Biochemist: The target is a UspA domain-containing protein from Burkholderiales, possibly just one domain of it, and the binder is an antibody Fv.

Target sequence: MNILLPVDGSALSVHEVRFALRLVEEGLRAEFVLANVQEPATFFEVVTAREPELIEHAAREAGRDMLHEPTRLLQQAGVPFDSEVLSGDPVQAMLDLIGTHDIDLVVMGTRALGWIREALEGSTSRRLLQYSPVPVLLVKPPVADDEP

Starting design: VH: DVQLQESGPSLVKPSQTLSLTCSVTGDSITNGYWSWIRKFPGNRLEYMGYVARKGSTRYNPSLKSRISITRDTSKNQYYLDLNSVTTEDTATYYCANGYLEYWGQGTLVTVSA VL: DIVLTQSPATLSVTPGNSVSLSCRASQSVLTLLHWYQQKSHESPRLLIKYADILESGIPSRFSGSGSGTDFTLSINSVETEDFGMYFCQQSFSFPKTFGGGTKLEIK

The two are predicted to dock like this:
């Protein structure tokens, strides 16, 4: 399987990568494309949730580059991967990438079940994800997440 | 045990189309993605583009609309077509897998009148 | 496109000595930086992947380091078979790009 991993340096990005690697550990044969978002907070707010309290750049403010952690996790697992930089409208850029890389699955983190319900009922951005030509796997954050 | 080998003409005239074949053994070209790279005189390497496992392609913008990468899964081959060549397209052309781990031997193509 | 600048352009060394080759990226490529060797009349050979992971079958005298914009390939105790061209390559952003190369030659 060729799996798209959108990453923005948030804890959600690290969580989605850990979950995708757990699928490989369980026997999934996969290769990955890391989709690096130039404006991380805005991207995840547009794509994943209307729960505004949940997306944060705190790791970068603490002097840690969270984009390195997704990369290091894939390296340590020994899985094949490449990277791409998303520019312009992030939803359209992601849809284009799905086509040009022949992506089979998108795995992305989300903060809340409320996002899923709201996205299905009211968001133009959520409707664009619903028309994705491939499945989208949404991964909830860990229960012990201290950031509201 | 993936092996790649380029084949095609070593001399092409200006304004013609440069056409090369990459033959792949040891893996199916429907697994992963497959690239063309060229090396100019003076040791400058340029990534040209790829064909993905379902046939989608992506090209270096520097080649504009001159490039086409195609494949024949029944022959386990993929191809490079470069249109409207000039002497500036003289280079050694390589095929390689998408992660640039396995490379062909390279083939020198000279564009000369 | 991400520009990779290699230095020095040529490095002369007596076999047995150690050397370091530099690659600087025009913007961060995280650790998605790879090193290749190319000898005369051969295709490029992958040495180091993802900045610091030695490719299978490559001698342990080769090592890599760096992240972000500054990367180094080190050869401990250069052997005569190590002479040739060395290239860095990034896979952070399409198109993949290569450095201009460092020629390692006998002093």
């Amino acid at each position: 399987m060729n799996i798209l991993l959108p990453v923005d340096g948030s804890a959600l990005s690290v969580h989605e990568v850990r979950f995708a690697l757990r699928l490989v550990e369980e026997g999934l044969r996969a290769e990955f494309v890391l989709a690096n978002v130039q404006e991380p907070a805005t991207f995840f707010e547009v794509v994943t949730a209307r729960e505004p309290e949940l997306i944060e750049h705190a790791a970068r403010e603490a002097g840690r580059d969270m984009l390195h952690e997704p990369t290091r996790l894939l390296q340590q697992a020994g899985v094949p991967f490449d990277s791409e930089v998303l520019s312009g409208d992030p939803v359209q850029a992601m849809l284009d990438l799905i086509g040009t890389h022949d992506i089979d699955l998108v795995v992305m983190g989300t903060r809340a079940l409320g996002w899923i319900r709201e996205a299905l009922e009211g968001s133009t951005s959520r409707r664009l994800l619903q028309y994705s030509p491939v499945p989208v796997l949404l991964v909830k954050p860990p229960v012990a997440d201290d950031e509201p | 045990d993936v092996q790649l080998q380029e084949s095609g003409p070593s001399l092409v005239k200006p304004s013609q189309t440069l056409s090369l074949t990459c033959s792949v053994t040891g893996d199916s070209i429907t697994n992963g993605y497959w690239s063309w790279i060229r090396k100019f005189p003076g040791n400058r390497l340029e990534y040209m583009g790829y064909v993905a496992r379902k046939g989608s392609t992506r090209y270096n913008p520097s080649l504009k609309s001159r490039i086409s990468i195609t494949r024949d899964t029944s022959k386990n081959q993929y191809y490079l077509d470069l249109n409207s060549v000039t002497t500036e397209d003289t280079a050694t052309y390589y095929c390689a897998n998408g992660y640039l781990e396995y490379w062909g031997q390279g083939t020198l193509v000279t564009v000369s009148a | 496109d991400i520009v990779l600048t290699q230095s020095p352009a040529t490095l002369s060394v007596t076999p047995g000595n150690s050397v370091s080759l530099s690659c600087r990226a025009s913007q961060s490529v995280l650790t998605l930086l790879h090193w290749y060797q190319q000898k005369s009349h051969e295709s490029p050979r992958l040495l180091i992947k993802y900045a610091d992971i030695l490719e299978s079958g490559i001698p342990s005298r080769f090592s890599g380091s760096g992240s972000g914009t500054d990367f180094t390939l080190s050869i401990n105790s250069v052997e005569t078979e190590d002479f040739g061209m060395y290239f860095c390559q990034q896979s952070f952003s399409f198109p993949k790009t290569f450095g201009g190369g460092t020629k390692l030659e006998i002093k």

Where does the antibody sit?

Structural biologist: Across an acidic stretch of strands and loops, including target E31, D82, E84, D102 and D104, and a helix carrying L67, T71 and Q75. All structures and binding effects here are computed, not measured. Binder residues carry HC or LC for heavy or light chain, numbered sequentially along each; unprefixed residues are the target's.

Biochemist: Hypothetically, would HC I29K with HC S56A make predicted binding worse or better?

Structural biologist: Far worse, the prediction says, so the starting sequence remains our working design. HC S56 hydrogen-bonds to G99 and D102, and alanine lacks its hydroxyl. HC I29 makes no steady target contact, though lysine there might unsettle CDR-H1. The variant has no reliable pose to help separate the two.

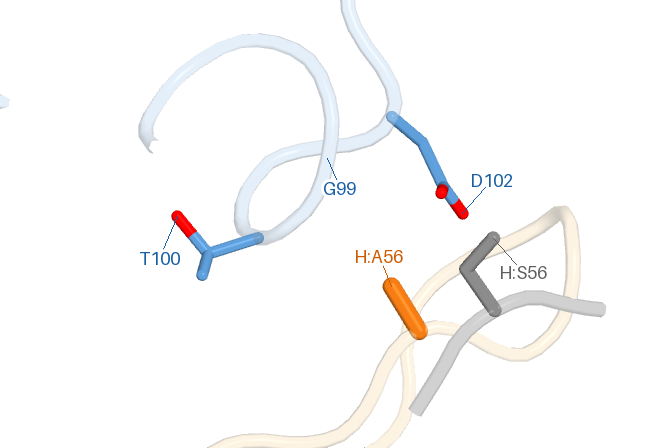
HC S56A beside target G99, T100 and D102, with the old side chain gray, the new one orange and target residues blue. Each close-up shows one of several predicted models, with close polar atoms joined by dashes; the discussion ignores those that don't recur across predictions.

Biochemist: Would HC Y99W with LC S91G be expected to raise or lower binding?

Structural biologist: Lower it sharply, most likely, so neither is kept. HC Y99 hydrogen-bonds to E31 and lies against P80, F81 and D82, while LC S91 pairs backbone to backbone with S83. The variant cannot be placed confidently. Tryptophan may be too bulky, or glycine may loosen CDR-L3.

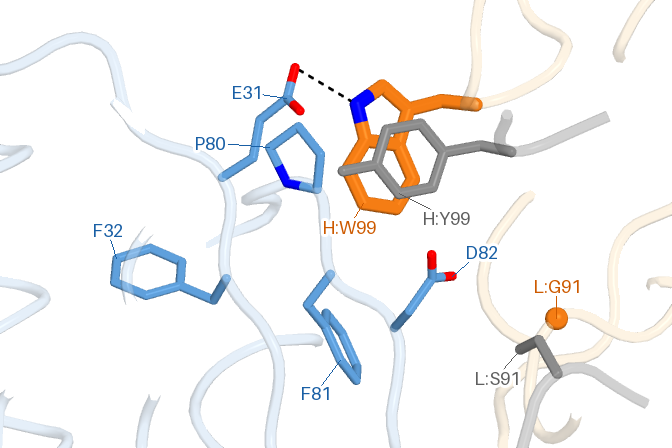
HC Y99W and LC S91G, with target E31, P80, F81 and D82.

Biochemist: Is HC S56A with LC L32N predicted to strengthen or weaken binding?

Structural biologist: To strengthen it, and this becomes the working design. LC N32 trades leucine's packing against T71 and F81 for a hydrogen bond to S83, perhaps a better match for an exposed strand. HC A56 keeps only its backbone bond to D102. The credit can't be divided, but the serine is evidently dispensable here, which points to HC I29K in the earlier loss.

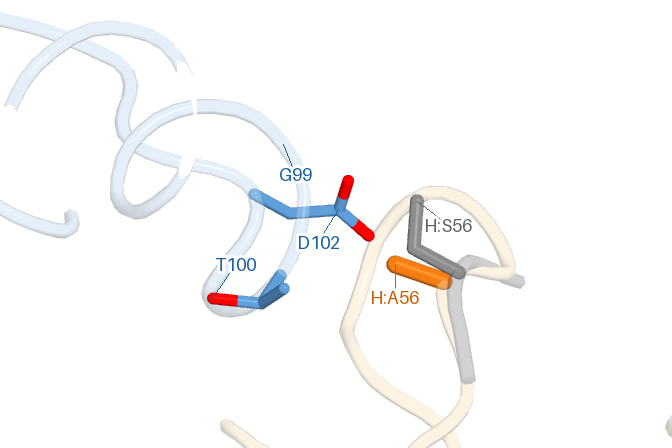
HC S56A near target G99, T100 and D102.

Biochemist: Would HC A52G with LC S28R be expected to make it a worse binder or a better one?

Structural biologist: Worse, in the prediction, and we keep neither. LC S28 only grazes R64, whereas arginine forms salt bridges with E61 and D65, albeit close to R64's like charge. HC G52 loses most of alanine's packing against D102. That loss, or a floppier CDR-H2, may outweigh the new bridges.

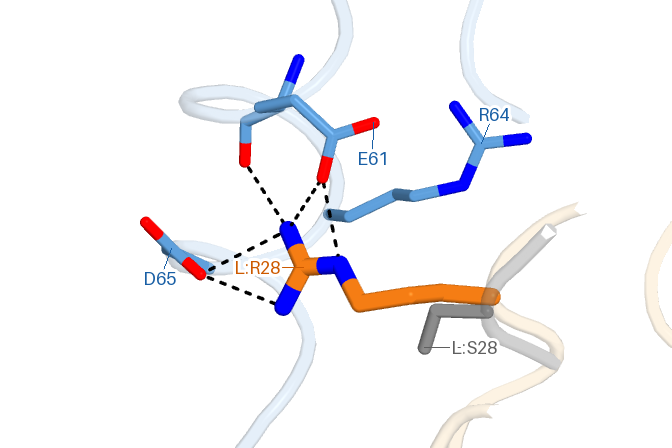
LC S28R with target E61, R64 and D65.

Biochemist: Against the working design, is HC K54R with LC S28R expected to raise or lower binding?

Structural biologist: Raise it, most likely, and both edits join the working design. HC R54 retains lysine's salt bridge to D104 and adds hydrogen bonds to the backbone of D102 and I103, as arginine's several donors allow. LC R28 again bridges E61 and D65, now without the close like-charge contact. Neither edit is isolated, but HC A52G now looks the likelier liability in the previous variant.

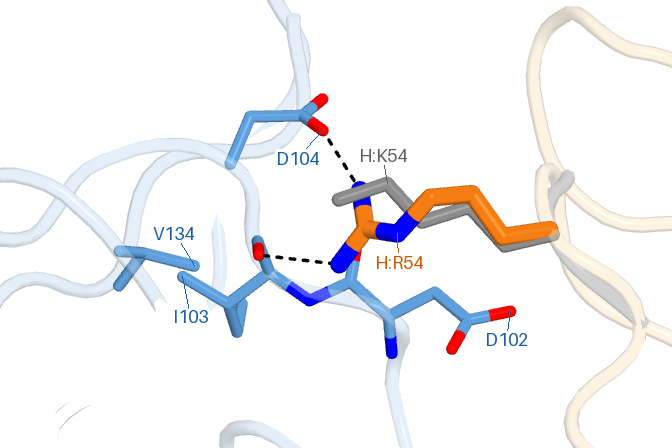
HC K54R with target D102, I103 and D104.

Biochemist: Does the prediction have HC G32H with HC Y33R strengthening or weakening binding?

Structural biologist: Weakening it, so both are dropped. In the working design, HC Y33 hydrogen-bonds to N2 and H101 and rests against E31 and H101. Arginine exchanges all that for a salt bridge to D82. HC H32 finds no steady partner where glycine brushed E31, and CDR-H1 loses its contacts with R29. One charge pair seems a poor substitute for the tyrosine.

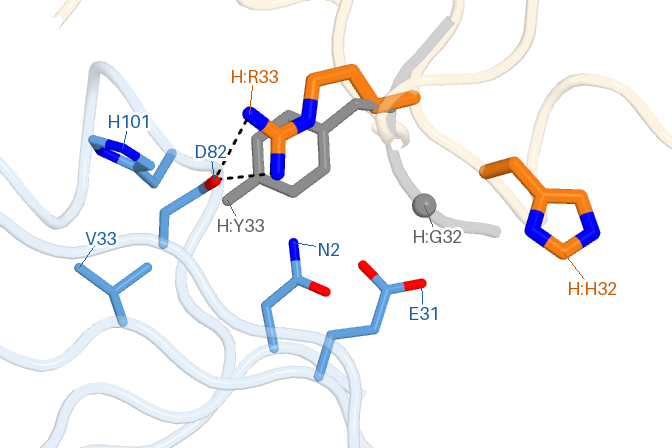
HC Y33R and HC G32H, with target N2, E31, D82 and H101.

Biochemist: Suppose we pair HC Y33R with LC F94Y. Worse or better?

Structural biologist: Predicted binding is worse, and the working design stays. HC R33 bridges to D82 and hydrogen-bonds to H101, but lacks the ring's packing and the bond to N2. Neither residue at LC 94 steadily touches the target, so I suspect the arginine.

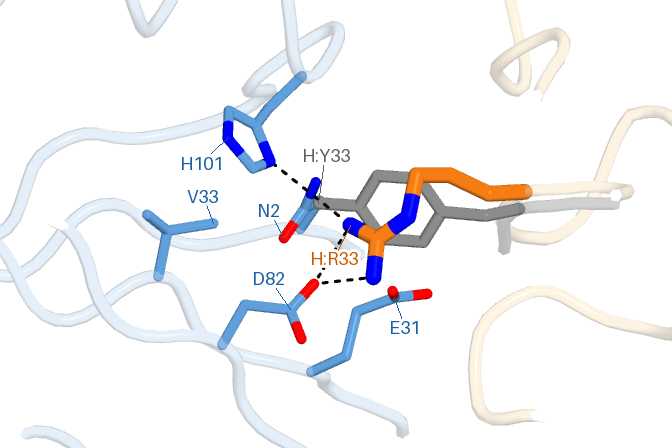
HC Y33R with target N2, E31, D82 and H101.

Biochemist: Would LC T31V with LC F94Y be expected to raise or lower binding?

Structural biologist: Neither; it would likely stay about level, and we don't adopt them. Valine, shaped much like threonine, still leans on Q75 but cannot hydrogen-bond to it, so that bond appears expendable. LC Y94 again makes no lasting contact, which supports blaming HC Y33R before.

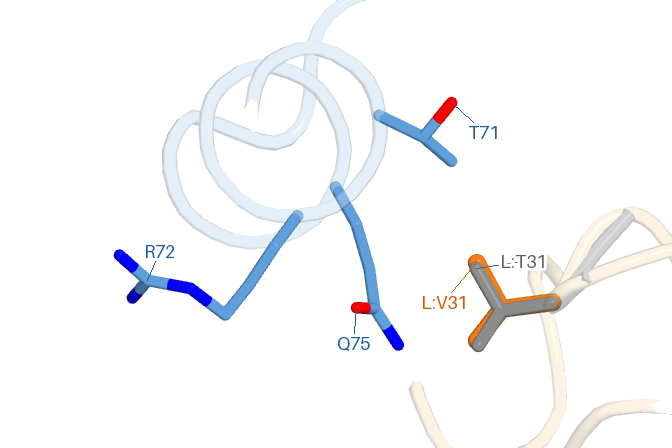
LC T31V with target T71, R72 and Q75.

Biochemist: Is HC Y33F with LC S91N predicted to strengthen or weaken binding?

Structural biologist: To weaken it greatly, so neither goes forward. Without the hydroxyl, HC F33 loses the bonds to N2 and H101 and only skims E31 and D82. LC S91 now just brushes D82 and S83, and asparagine adds hydrogen bonds to D82 and the F81 backbone. The tyrosine's hydroxyl may anchor its ring, though asparagine could also strain CDR-L3.

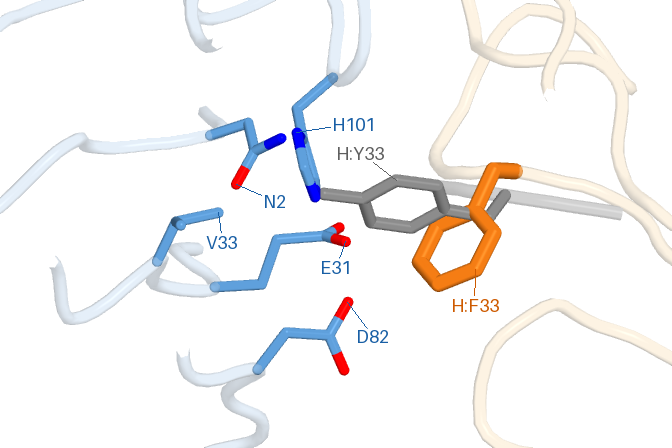
HC Y33F with target N2, E31, D82 and H101.

Biochemist: Hypothetically, would HC G32H with HC Y99F leave modelled binding worse or better?

Structural biologist: Neither, by the prediction, so the working design stands. HC F99 loses tyrosine's hydrogen bond to E31 but still packs against E31, P80 and F81, and adds D82. HC H32 now hydrogen-bonds to E31, which might compensate.

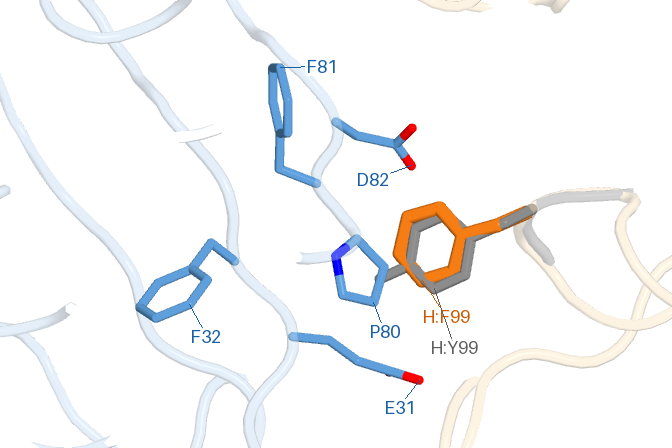
HC Y99F with target E31, P80, F81 and D82.

Biochemist: Relative to the working design, would HC Y99F with LC T31V be expected to raise or lower binding?

Structural biologist: It would likely change little, and neither is carried forward. Both edits remove a hydrogen bond, to E31 and Q75 respectively, while preserving packing. With no histidine to compensate, this suggests HC 99 contributes mainly through its ring. The salt bridge from HC R53 to E31 disappears here and in the previous variant, so losing it alone probably doesn't explain the HC 33 results.

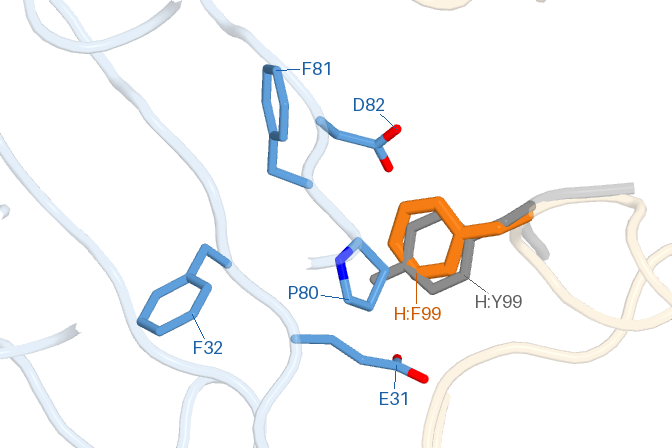
HC Y99F beside target E31, P80, F81 and D82.

Biochemist: Is HC Y99G with LC T31I predicted to strengthen or weaken binding?

Structural biologist: To weaken it severely; both are set aside. No dependable pose emerges, so there are no new contacts to read. Glycine removes the ring that covers E31, P80 and F81, my main suspect, although the larger isoleucine might crowd Q75.

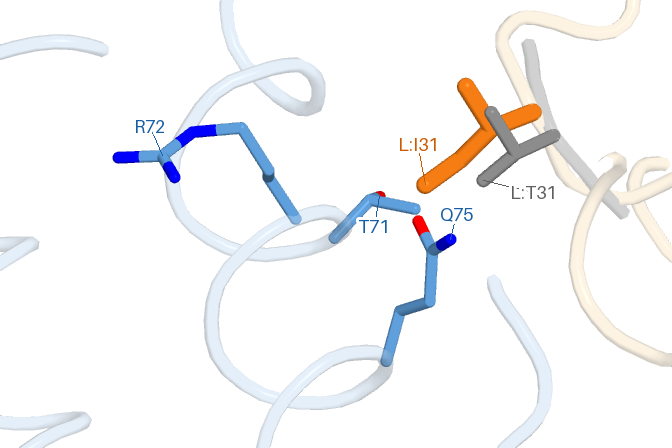
LC T31I with target T71, R72 and Q75.

Biochemist: Would HC Y33M with HC A52P make predicted binding worse or better?

Structural biologist: Much worse, as modelled, and we retain neither. Methionine still touches H101 but loses tyrosine's hydrogen bonds and its packing against E31. Proline only grazes G99, T100 and D102, where alanine sat against D102, and may distort CDR-H2. The R29 contacts vanish too. Either edit could be responsible.

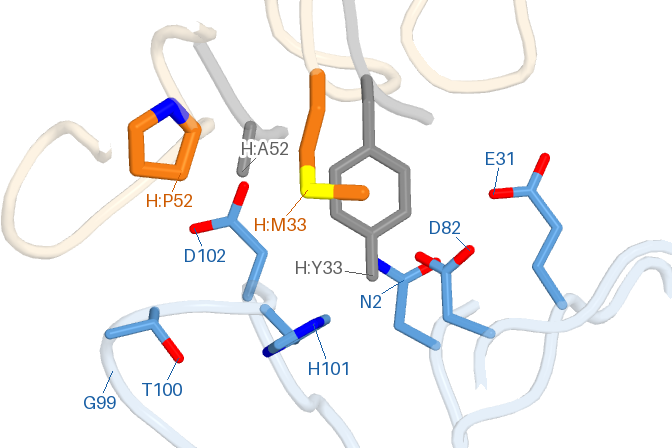
HC Y33M and HC A52P, with target N2, E31, H101 and D102.

Biochemist: Would HC Y33R with HC A52G be expected to raise or lower binding?

Structural biologist: Lower it a great deal, most likely, leaving the working design unchanged. HC R33 swaps tyrosine's contacts for the D82 salt bridge, and HC G52 hardly reaches D102. The drop exceeds those of the other HC Y33R variants, consistent with two costs adding up.

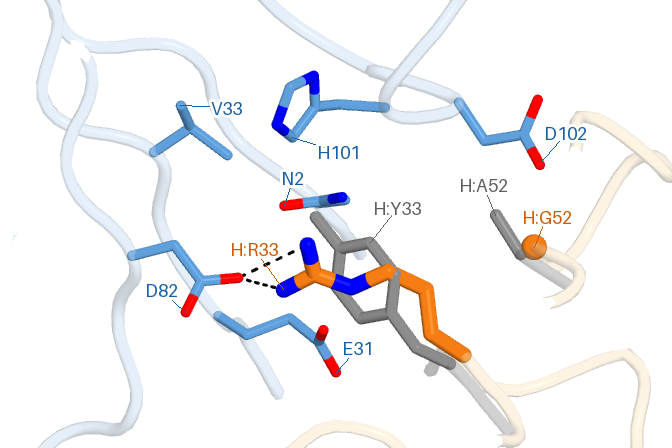
HC Y33R and HC A52G, with target N2, E31, D82, H101 and D102.

Biochemist: Which design comes out best overall?

Structural biologist: The one carrying HC K54R, HC S56A, LC S28R and LC L32N. It is predicted to bind far better than the start, with a confidently modelled interface.

Final design: VH: DVQLQESGPSLVKPSQTLSLTCSVTGDSITNGYWSWIRKFPGNRLEYMGYVARRGATRYNPSLKSRISITRDTSKNQYYLDLNSVTTEDTATYYCANGYLEYWGQGTLVTVSA VL: DIVLTQSPATLSVTPGNSVSLSCRASQRVLTNLHWYQQKSHESPRLLIKYADILESGIPSRFSGSGSGTDFTLSINSVETEDFGMYFCQQSFSFPKTFGGGTKLEIK

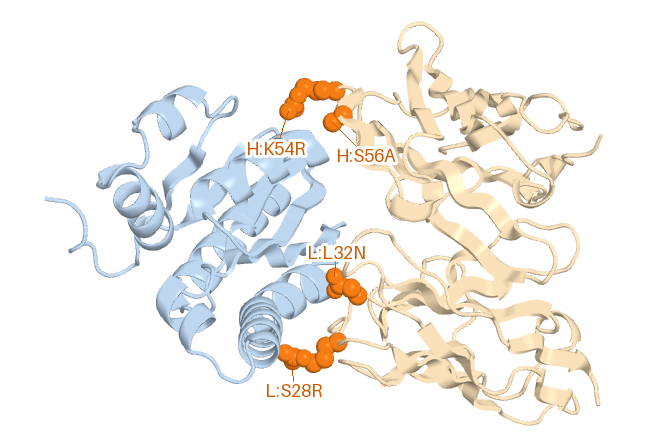
The whole final complex, with the target pale blue, the binder pale orange and side chains that differ from the start as orange spheres.

Biochemist: So what does this target want from a binder?

Structural biologist: The predictions favor well-placed positive charge: HC R53 and HC R54 at D104, LC R28 at E61 and D65, HC R58 at E84 and LC K96 at D82. They favor tyrosine at HC 33, bonding to N2 and H101, and tyrosine or phenylalanine at HC 99, over P80 and F81. Alanine suits HC 52 and suffices at HC 56, both beside D102. Asparagine fits LC 32, facing S83, and threonine or valine fits LC 31, against Q75.

They argue against replacing HC Y33, even with an arginine that gains a salt bridge. Glycine or proline at HC 52, glycine or tryptophan at HC 99, lysine at HC 29, isoleucine at LC 31 and changes to LC S91 appear only in variants predicted to bind worse, though always alongside a second edit.